The target was a bacterial ABM domain-containing protein.

Target sequence: MIVRLWHGKTSTENAEAYMNYIMQTGVKDYRATPGNLNAQVWQKQEGDITHIWTVSWWVNIESIRAFAGKDYEKAKYYKEDKKYLLELEPTVQHYECFGEIR

Starting minibinder sequence: GELPMSEKQERRYEATVAFANYLLAELQDALDNGGSLEAKRRILRKMAKAARSFEGLRPYTTPEQVEVGRAFIARAKELKRRFKEQLAQ

Here is the predicted structure of the unmutated complex.
Amino acid sequence: MIVRLWHGKTSTENAEAYMNYIMQTGVKDYRATPGNLNAQVWQKQEGDITHIWTVSWWVNIESIRAFAGKDYEKAKYYKEDKKYLLELEPTVQHYECFGEIR
Amino acid sequence: GELPMSEKQERRYEATVAFANYLLAELQDALDNGGSLEAKRRILRKMAKAARSFEGLRPYTTPEQVEVGRAFIARAKELKRRFKEQLAQ
Repeated sequence: MIVRLWHGKTSTENAEAYMNYIMQTGVKDYRATPGNLNAQVWQKQEGDITHIWTVSWWVNIESIRAFAGKDYEKAKYYKEDKKYLLELEPTVQHYECFGEIR
Repeated sequence: GELPMSEKQERRYEATVAFANYLLAELQDALDNGGSLEAKRRILRKMAKAARSFEGLRPYTTPEQVEVGRAFIARAKELKRRFKEQLAQ
């Protein structure tokens, strides 16, 4: 099992609007991809900046390539991400996941 | 299939096969080891997604690849019958 972790930052003022946007874009596309097991959004407000993570669980890397393409470590951005994000991180993190409870 | 498979479709086919195999194993385990009703229903919904993915790829797949999808459907139907039997108890 593989976890894909994307991180972004918005102004706190824009965080709710951005959350709604990513639920209809990136999270929707995670859930539509064969081999996606789950997808969540995490957030943490730190003053005028809000951190946002999309966290997704996958059967394997090949499943992630079906979402992200051959170069799966590159971040995938949508048309209006630039309007919300303070910066566009070029890559995303991947972790092997063990110890899941049946 | 009569159409050539692109690299994107190849990745999607391989992802669908891996997903299908994972889901069969998960449903088998949930049925054998007393998994919750919610867990079994969630796995069955995901199996429907895998089946639709095989169907969408059908124009691009070889006869052998089509048979992989058919074997998945047959196995999923058998496990679904077991699920329905457990519900009736």

All structures and binding outcomes described here were predicted by computation, and none was measured.

Step 1, A39Y in the binder's second helix, was predicted to improve binding. A39 had made no consistent contact with the target, whereas the tyrosine packed against target R102. An aromatic ring offers a broad face to an arginine side chain, and that added reach probably accounted for the gain. This variant became the incumbent, the best design so far and the base for further mutation.

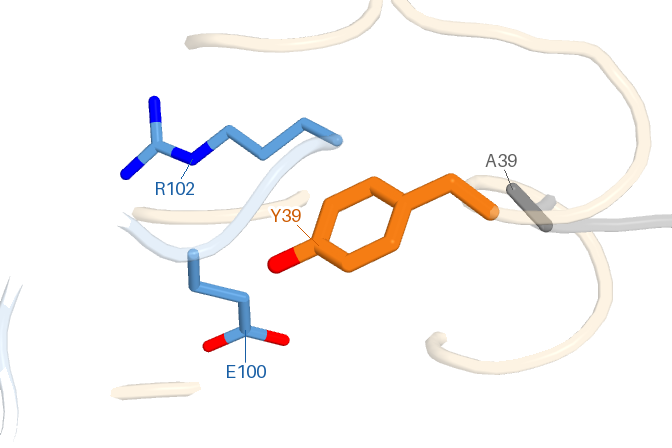
A39Y beside target E100 and R102, with the old side chain in gray, the new one in orange and the target's residues in blue. These views use one predicted model apiece and draw its polar contacts as dashes; only those that persist from model to model count as bonds in the text.

Step 2 enlarged the same residue with Y39W, and predicted binding stayed about level. The tryptophan still lay against target R102 and also reached E100. Tyrosine apparently supplied most of what a ring could offer here, and Y39 was retained.

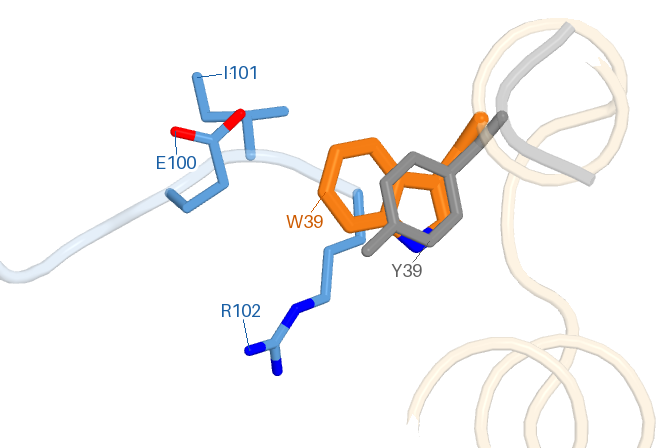
Y39W with target E100, I101 and R102.

In step 3, R11W in the first helix was predicted to impair binding. R11 had only grazed target R65, A66 and K70, while the tryptophan packed against these and G69. Binder F19 also gained contact with target L37, but binder K49 lost its hydrogen bond to the backbone of target R31. The bulky ring may have shifted the binder at a cost that outweighed the added packing. The incumbent kept R11.

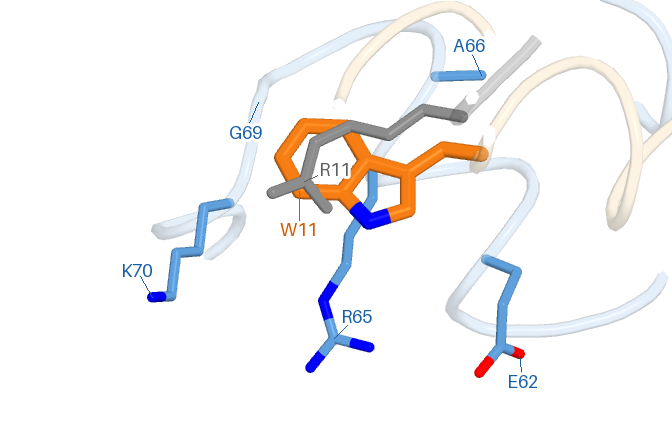
R11W among target E62, R65, A66, G69 and K70.

A15K, in step 4, greatly impaired predicted binding. A15 had sat in light contact with target P34, E62, S63 and A66, and with lysine there the binder could not be placed reliably. The likeliest reading was that a long, charged side chain did not fit where the first helix passed so close to the target. The mutation was dropped.

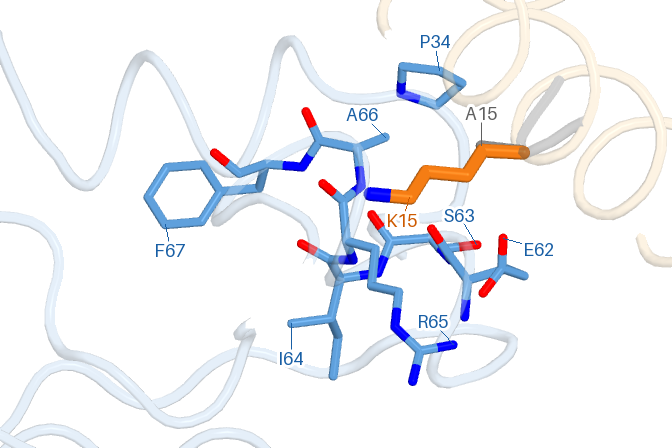
A15K laid onto the earlier design's pose, near target P34, E62, S63 and A66.

Step 5 made T16V, for which the prediction was a large loss of binding. T16 had only brushed target P34, yet the valine variant had no dependable bound arrangement. Valine is about the size of threonine but lacks its hydroxyl, and the contacts did not explain why so small a change mattered so much. T16 stayed.

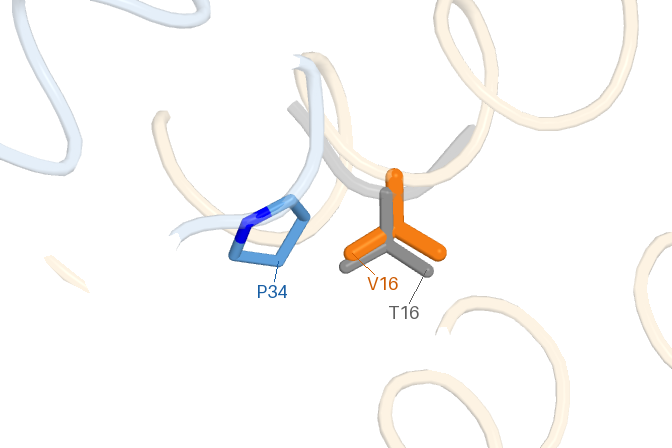
T16V next to target P34.

Step 6 combined R11L, F19I and E26R and left predicted binding essentially unchanged. L11 packed against target R65 and A66, which R11 had only skimmed. F19 had rested on target P34 and G35, while I19 rested on G35 and V59. E26R replaced a salt bridge to target R102 with a close approach of positive charges. Elsewhere, binder E7 formed a salt bridge with target K70, binder A15 packed against target P34 and binder Y22 hydrogen-bonded to target E100, while binder K46 lost its packing with target L37. Gains and losses may have cancelled, and none of these mutations was carried forward.

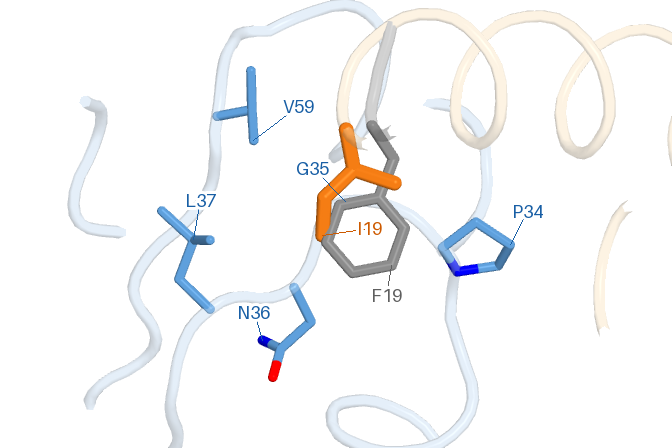
F19I with target P34, G35, N36, L37 and V59.

In step 7, R12W improved predicted binding. The arginine had packed against target P34 alone, but the tryptophan spread across A32, T33, P34 and A66, and binder A15 also settled against P34. Proline rings pair well with aromatic faces, and the small neighboring residues plausibly left room for a broad indole. W12 joined Y39 in the incumbent.

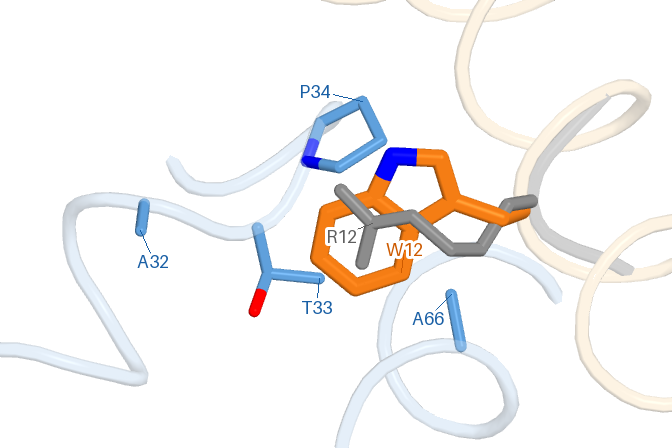
R12W with target A32, T33, P34 and A66.

Step 8, K46W in the second helix, made little difference to predicted binding. K46 had both packed against target L37 and hydrogen-bonded to its backbone, and the tryptophan kept only the packing. Binder F19 gained contact with target V59, and binder K49 gained hydrogen bonds to the backbone of target T33 and N36, but binder Y22 came away from L37. The exchange appeared roughly even, and the incumbent stood.

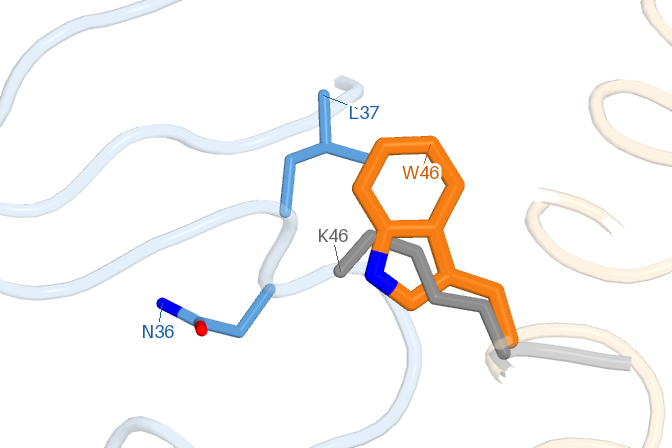
K46W beside target N36 and L37.

With S53E in step 9, computed binding was much the same as the incumbent's. The serine had lightly touched target P34, and the glutamate touched A32 just as lightly. Binder K49 moved its hydrogen bond from the backbone of target R31 to that of A32, where it also packed. Position 53 seemed to lie at the rim of the interface, and the mutation was not kept.

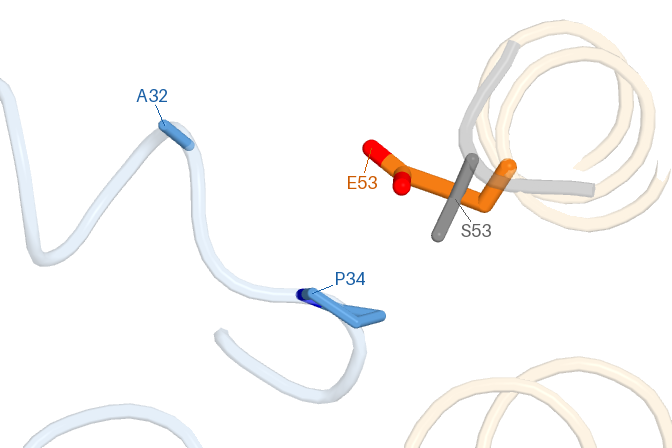
S53E near target A32 and P34.

Step 10 introduced F19A, Y39D and K49R, which together were predicted to impair binding severely. A19 still met target P34 but no longer covered G35, and D39 lacked the tyrosine's contact with target R102, despite its complementary charge. R49 preserved the hydrogen bond to the backbone of target R31. Binder A15 gained packing with target S63, but binder E26 lost its salt bridge to R102, and binder K46 lost both its packing and its hydrogen bond at target L37. Removing the aromatic rings was the likely cause, although the effects could not be separated. The set was discarded.

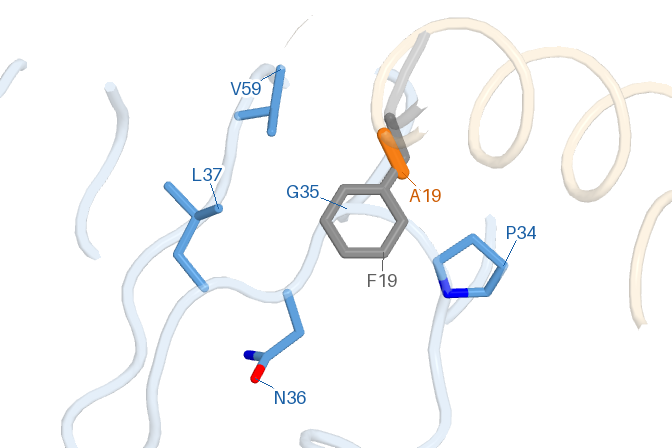
F19A with target P34, G35, N36, L37 and V59.

In step 11, F19P sharply impaired modelled binding. Where phenylalanine had covered target P34 and G35, the proline variant gave no trustworthy placement on the target. Proline lacks the backbone amide hydrogen that a helix relies on, so it probably distorted the first helix as well as removing the aromatic ring. F19 remained.

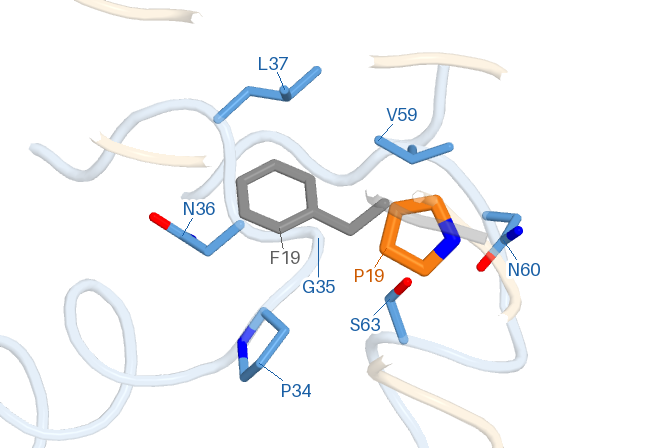
F19P with nearby target residues, including P34, G35, L37, V59 and S63.

Step 12 brought together A15I, E26D and R42K, and predicted binding fell steeply. In the incumbent, A15 had packed against target P34, E26 had paired with target R102, and R42 had just reached target E100 and I101. The variant could not be positioned with confidence, so its contacts were unknown. Crowding at position 15 would agree with the A15K result, but the shorter acid at 26 or the lysine at 42 could also have contributed. None was adopted.

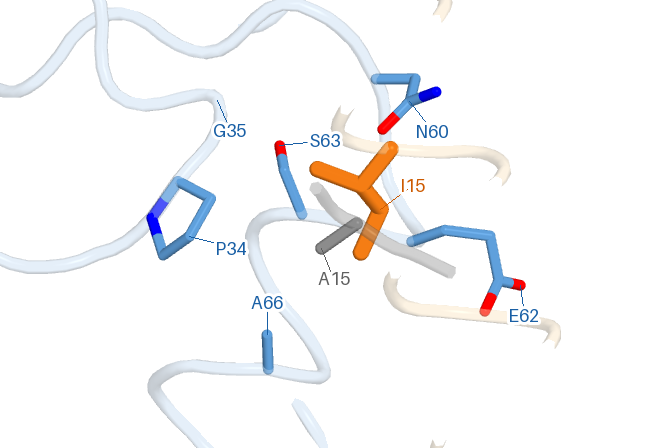
A15I among target P34, G35, N60, E62, S63 and A66.

W12V, in step 13, was predicted to impair binding heavily. Valine kept the contact with target P34 but gave up A32, T33 and A66. Binder A15 also lost its packing against P34, although binder F19 gained target V59. Read alongside step 7, this suggested that position 12 depended on the breadth of the tryptophan, and that a small hydrophobic side chain was no substitute. The incumbent kept W12.

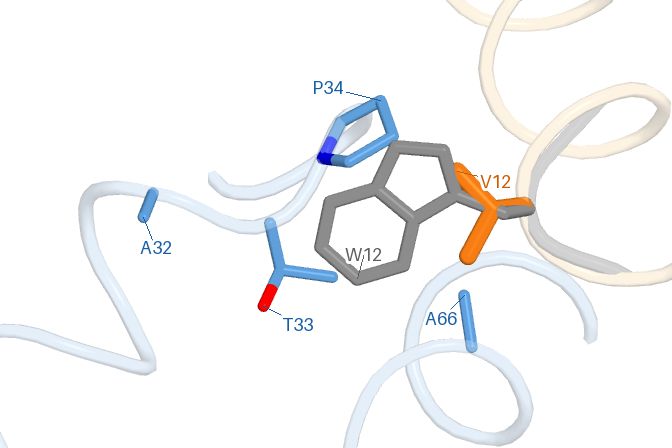
W12V with target A32, T33, P34 and A66.

Step 14, F19L, was about neutral for predicted binding. Leucine covered target P34 and G35 as phenylalanine had, while binder R11 gained packing with target A66 and binder A15 with target S63. An aromatic ring therefore seemed dispensable at position 19, given a hydrophobic side chain of similar reach. With no advantage to leucine, F19 stayed.

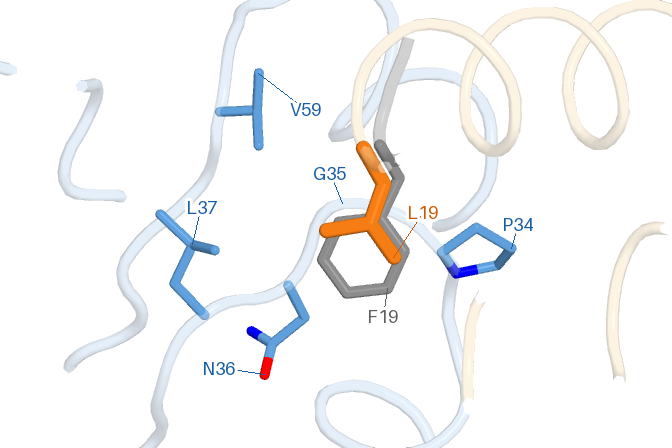
F19L with target P34, G35, N36, L37 and V59.

Step 15 tried F19W, which impaired predicted binding. The tryptophan also lay on target P34 and G35, and binder A15 gained contact with target S63, but the hydrogen bond from binder K49 to the backbone of target R31 was lost. The larger ring reached no new partner and may have exceeded the space available. It was not carried forward.

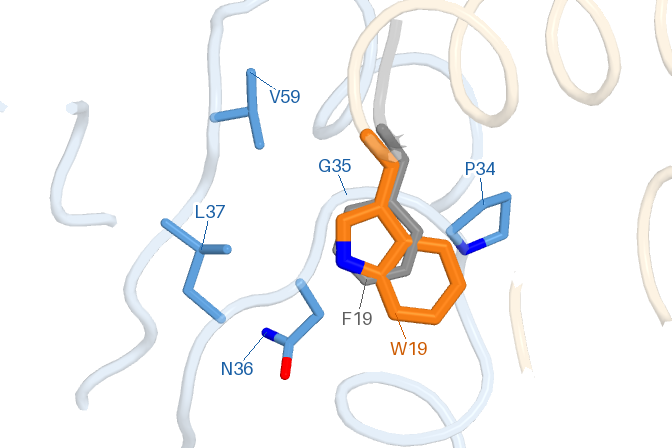
F19W with target P34, G35, N36, L37 and V59.

In step 16, the combination of R11Y, A18D and K46F was predicted to improve binding. R11 had packed against target R65, and Y11 extended this to A66 and K70. A18 had only skirted target V59 and N60, whereas D18 hydrogen-bonded to N60. F46 kept the packing against target L37 but lost the lysine's hydrogen bond to its backbone, which now bonded to binder R42. Binder K8 also came near the like-charged target K76, a possible cost. The wider packing and the new polar contacts were plausible sources of the gain, but no single mutation could be credited. All three entered the incumbent.

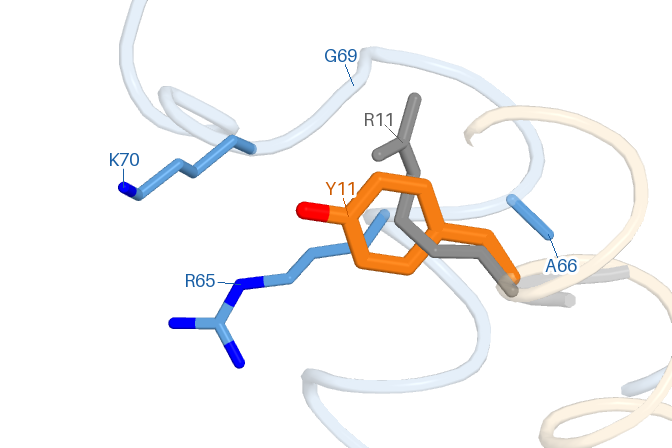
R11Y with target R65, A66, G69 and K70.

Step 17 made Y11D and impaired computed binding. The tyrosine's packing against target R65, A66 and K70 disappeared, and the aspartate sat close to the negatively charged target E62. A new salt bridge from binder E7 to target K70 evidently did not compensate. Both lost packing and charge repulsion could explain the result, and Y11 was retained.

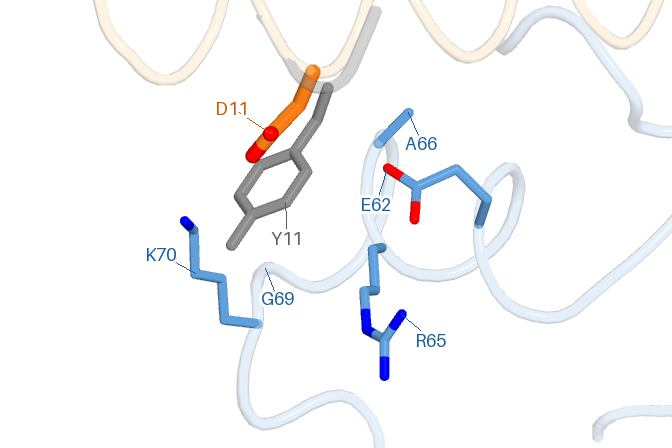
Y11D among target E62, R65, A66, G69 and K70.

E2R, in step 18, had no appreciable effect on predicted binding. This position lay in a loop near the binder's N terminus, where neither residue made lasting contact with the target, so the charge reversal was probably too remote to matter. The incumbent was unchanged.

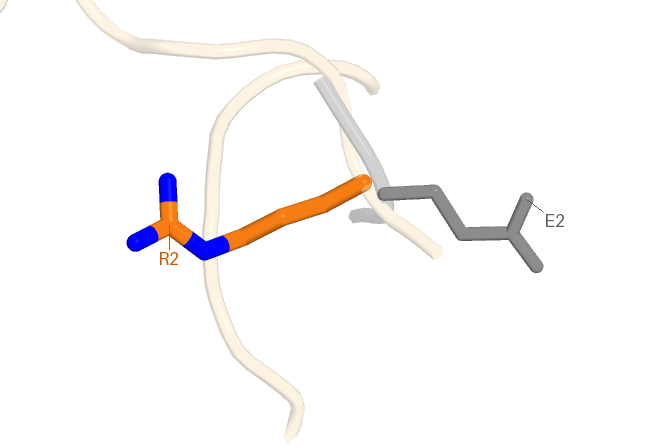
E2R, with no target residue close enough to be drawn.

The best design overall was the incumbent from step 16, which differed from the start by R11Y, R12W, A18D, A39Y and K46F. It was predicted to bind far better than the starting design, and its interface was modelled with confidence.

Final sequence: GELPMSEKQEYWYEATVDFANYLLAELQDALDNGGSLEYKRRILRFMAKAARSFEGLRPYTTPEQVEVGRAFIARAKELKRRFKEQLAQ

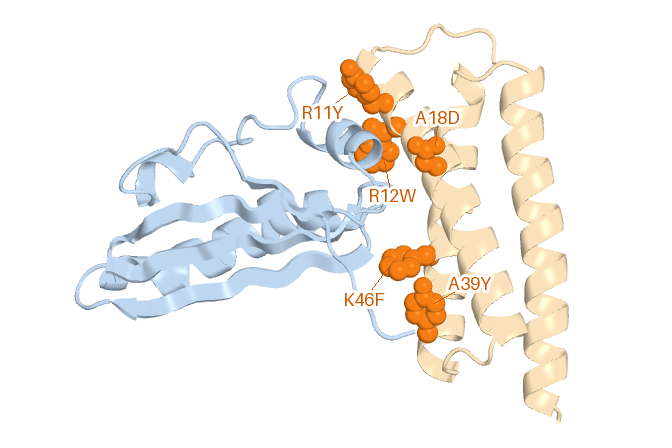
The whole final complex, with the target in pale blue, the binder in pale orange and the side chains that differ from the start as orange spheres.

Taken together, the predictions favored a binder whose first helix fitted closely over the target loop around P34 and G35. Binder position 12 did best with a broad tryptophan, ahead of arginine and far ahead of valine. Position 15 was best left as a small alanine, and position 16 as threonine, the latter for unclear reasons. Position 19 suited a medium to large hydrophobic side chain such as phenylalanine or leucine.

Around target R102, the predictions favored an aromatic residue at binder position 39, with tyrosine and tryptophan about equal, accompanied in the final model by salt bridges from binder E26 and D29. Binder Y11 against target R65, A66 and K70, binder D18 bonded to target N60, and binder F46 on target L37 were favored as a group. Binder Y22 covered target L37 and V59, while binder R42 and K49 offered hydrogen bonds to the target backbone at L37 and R31, though these residues were never varied alone.

The predictions argued against lysine, and possibly any large residue, at binder position 15, valine at 12 or 16, proline or tryptophan at 19, tryptophan or aspartate at 11, and stripping the large side chains from 19 and 39 together. They favored matching each side chain to its site, since a larger residue that touched more of the target did not always improve predicted binding.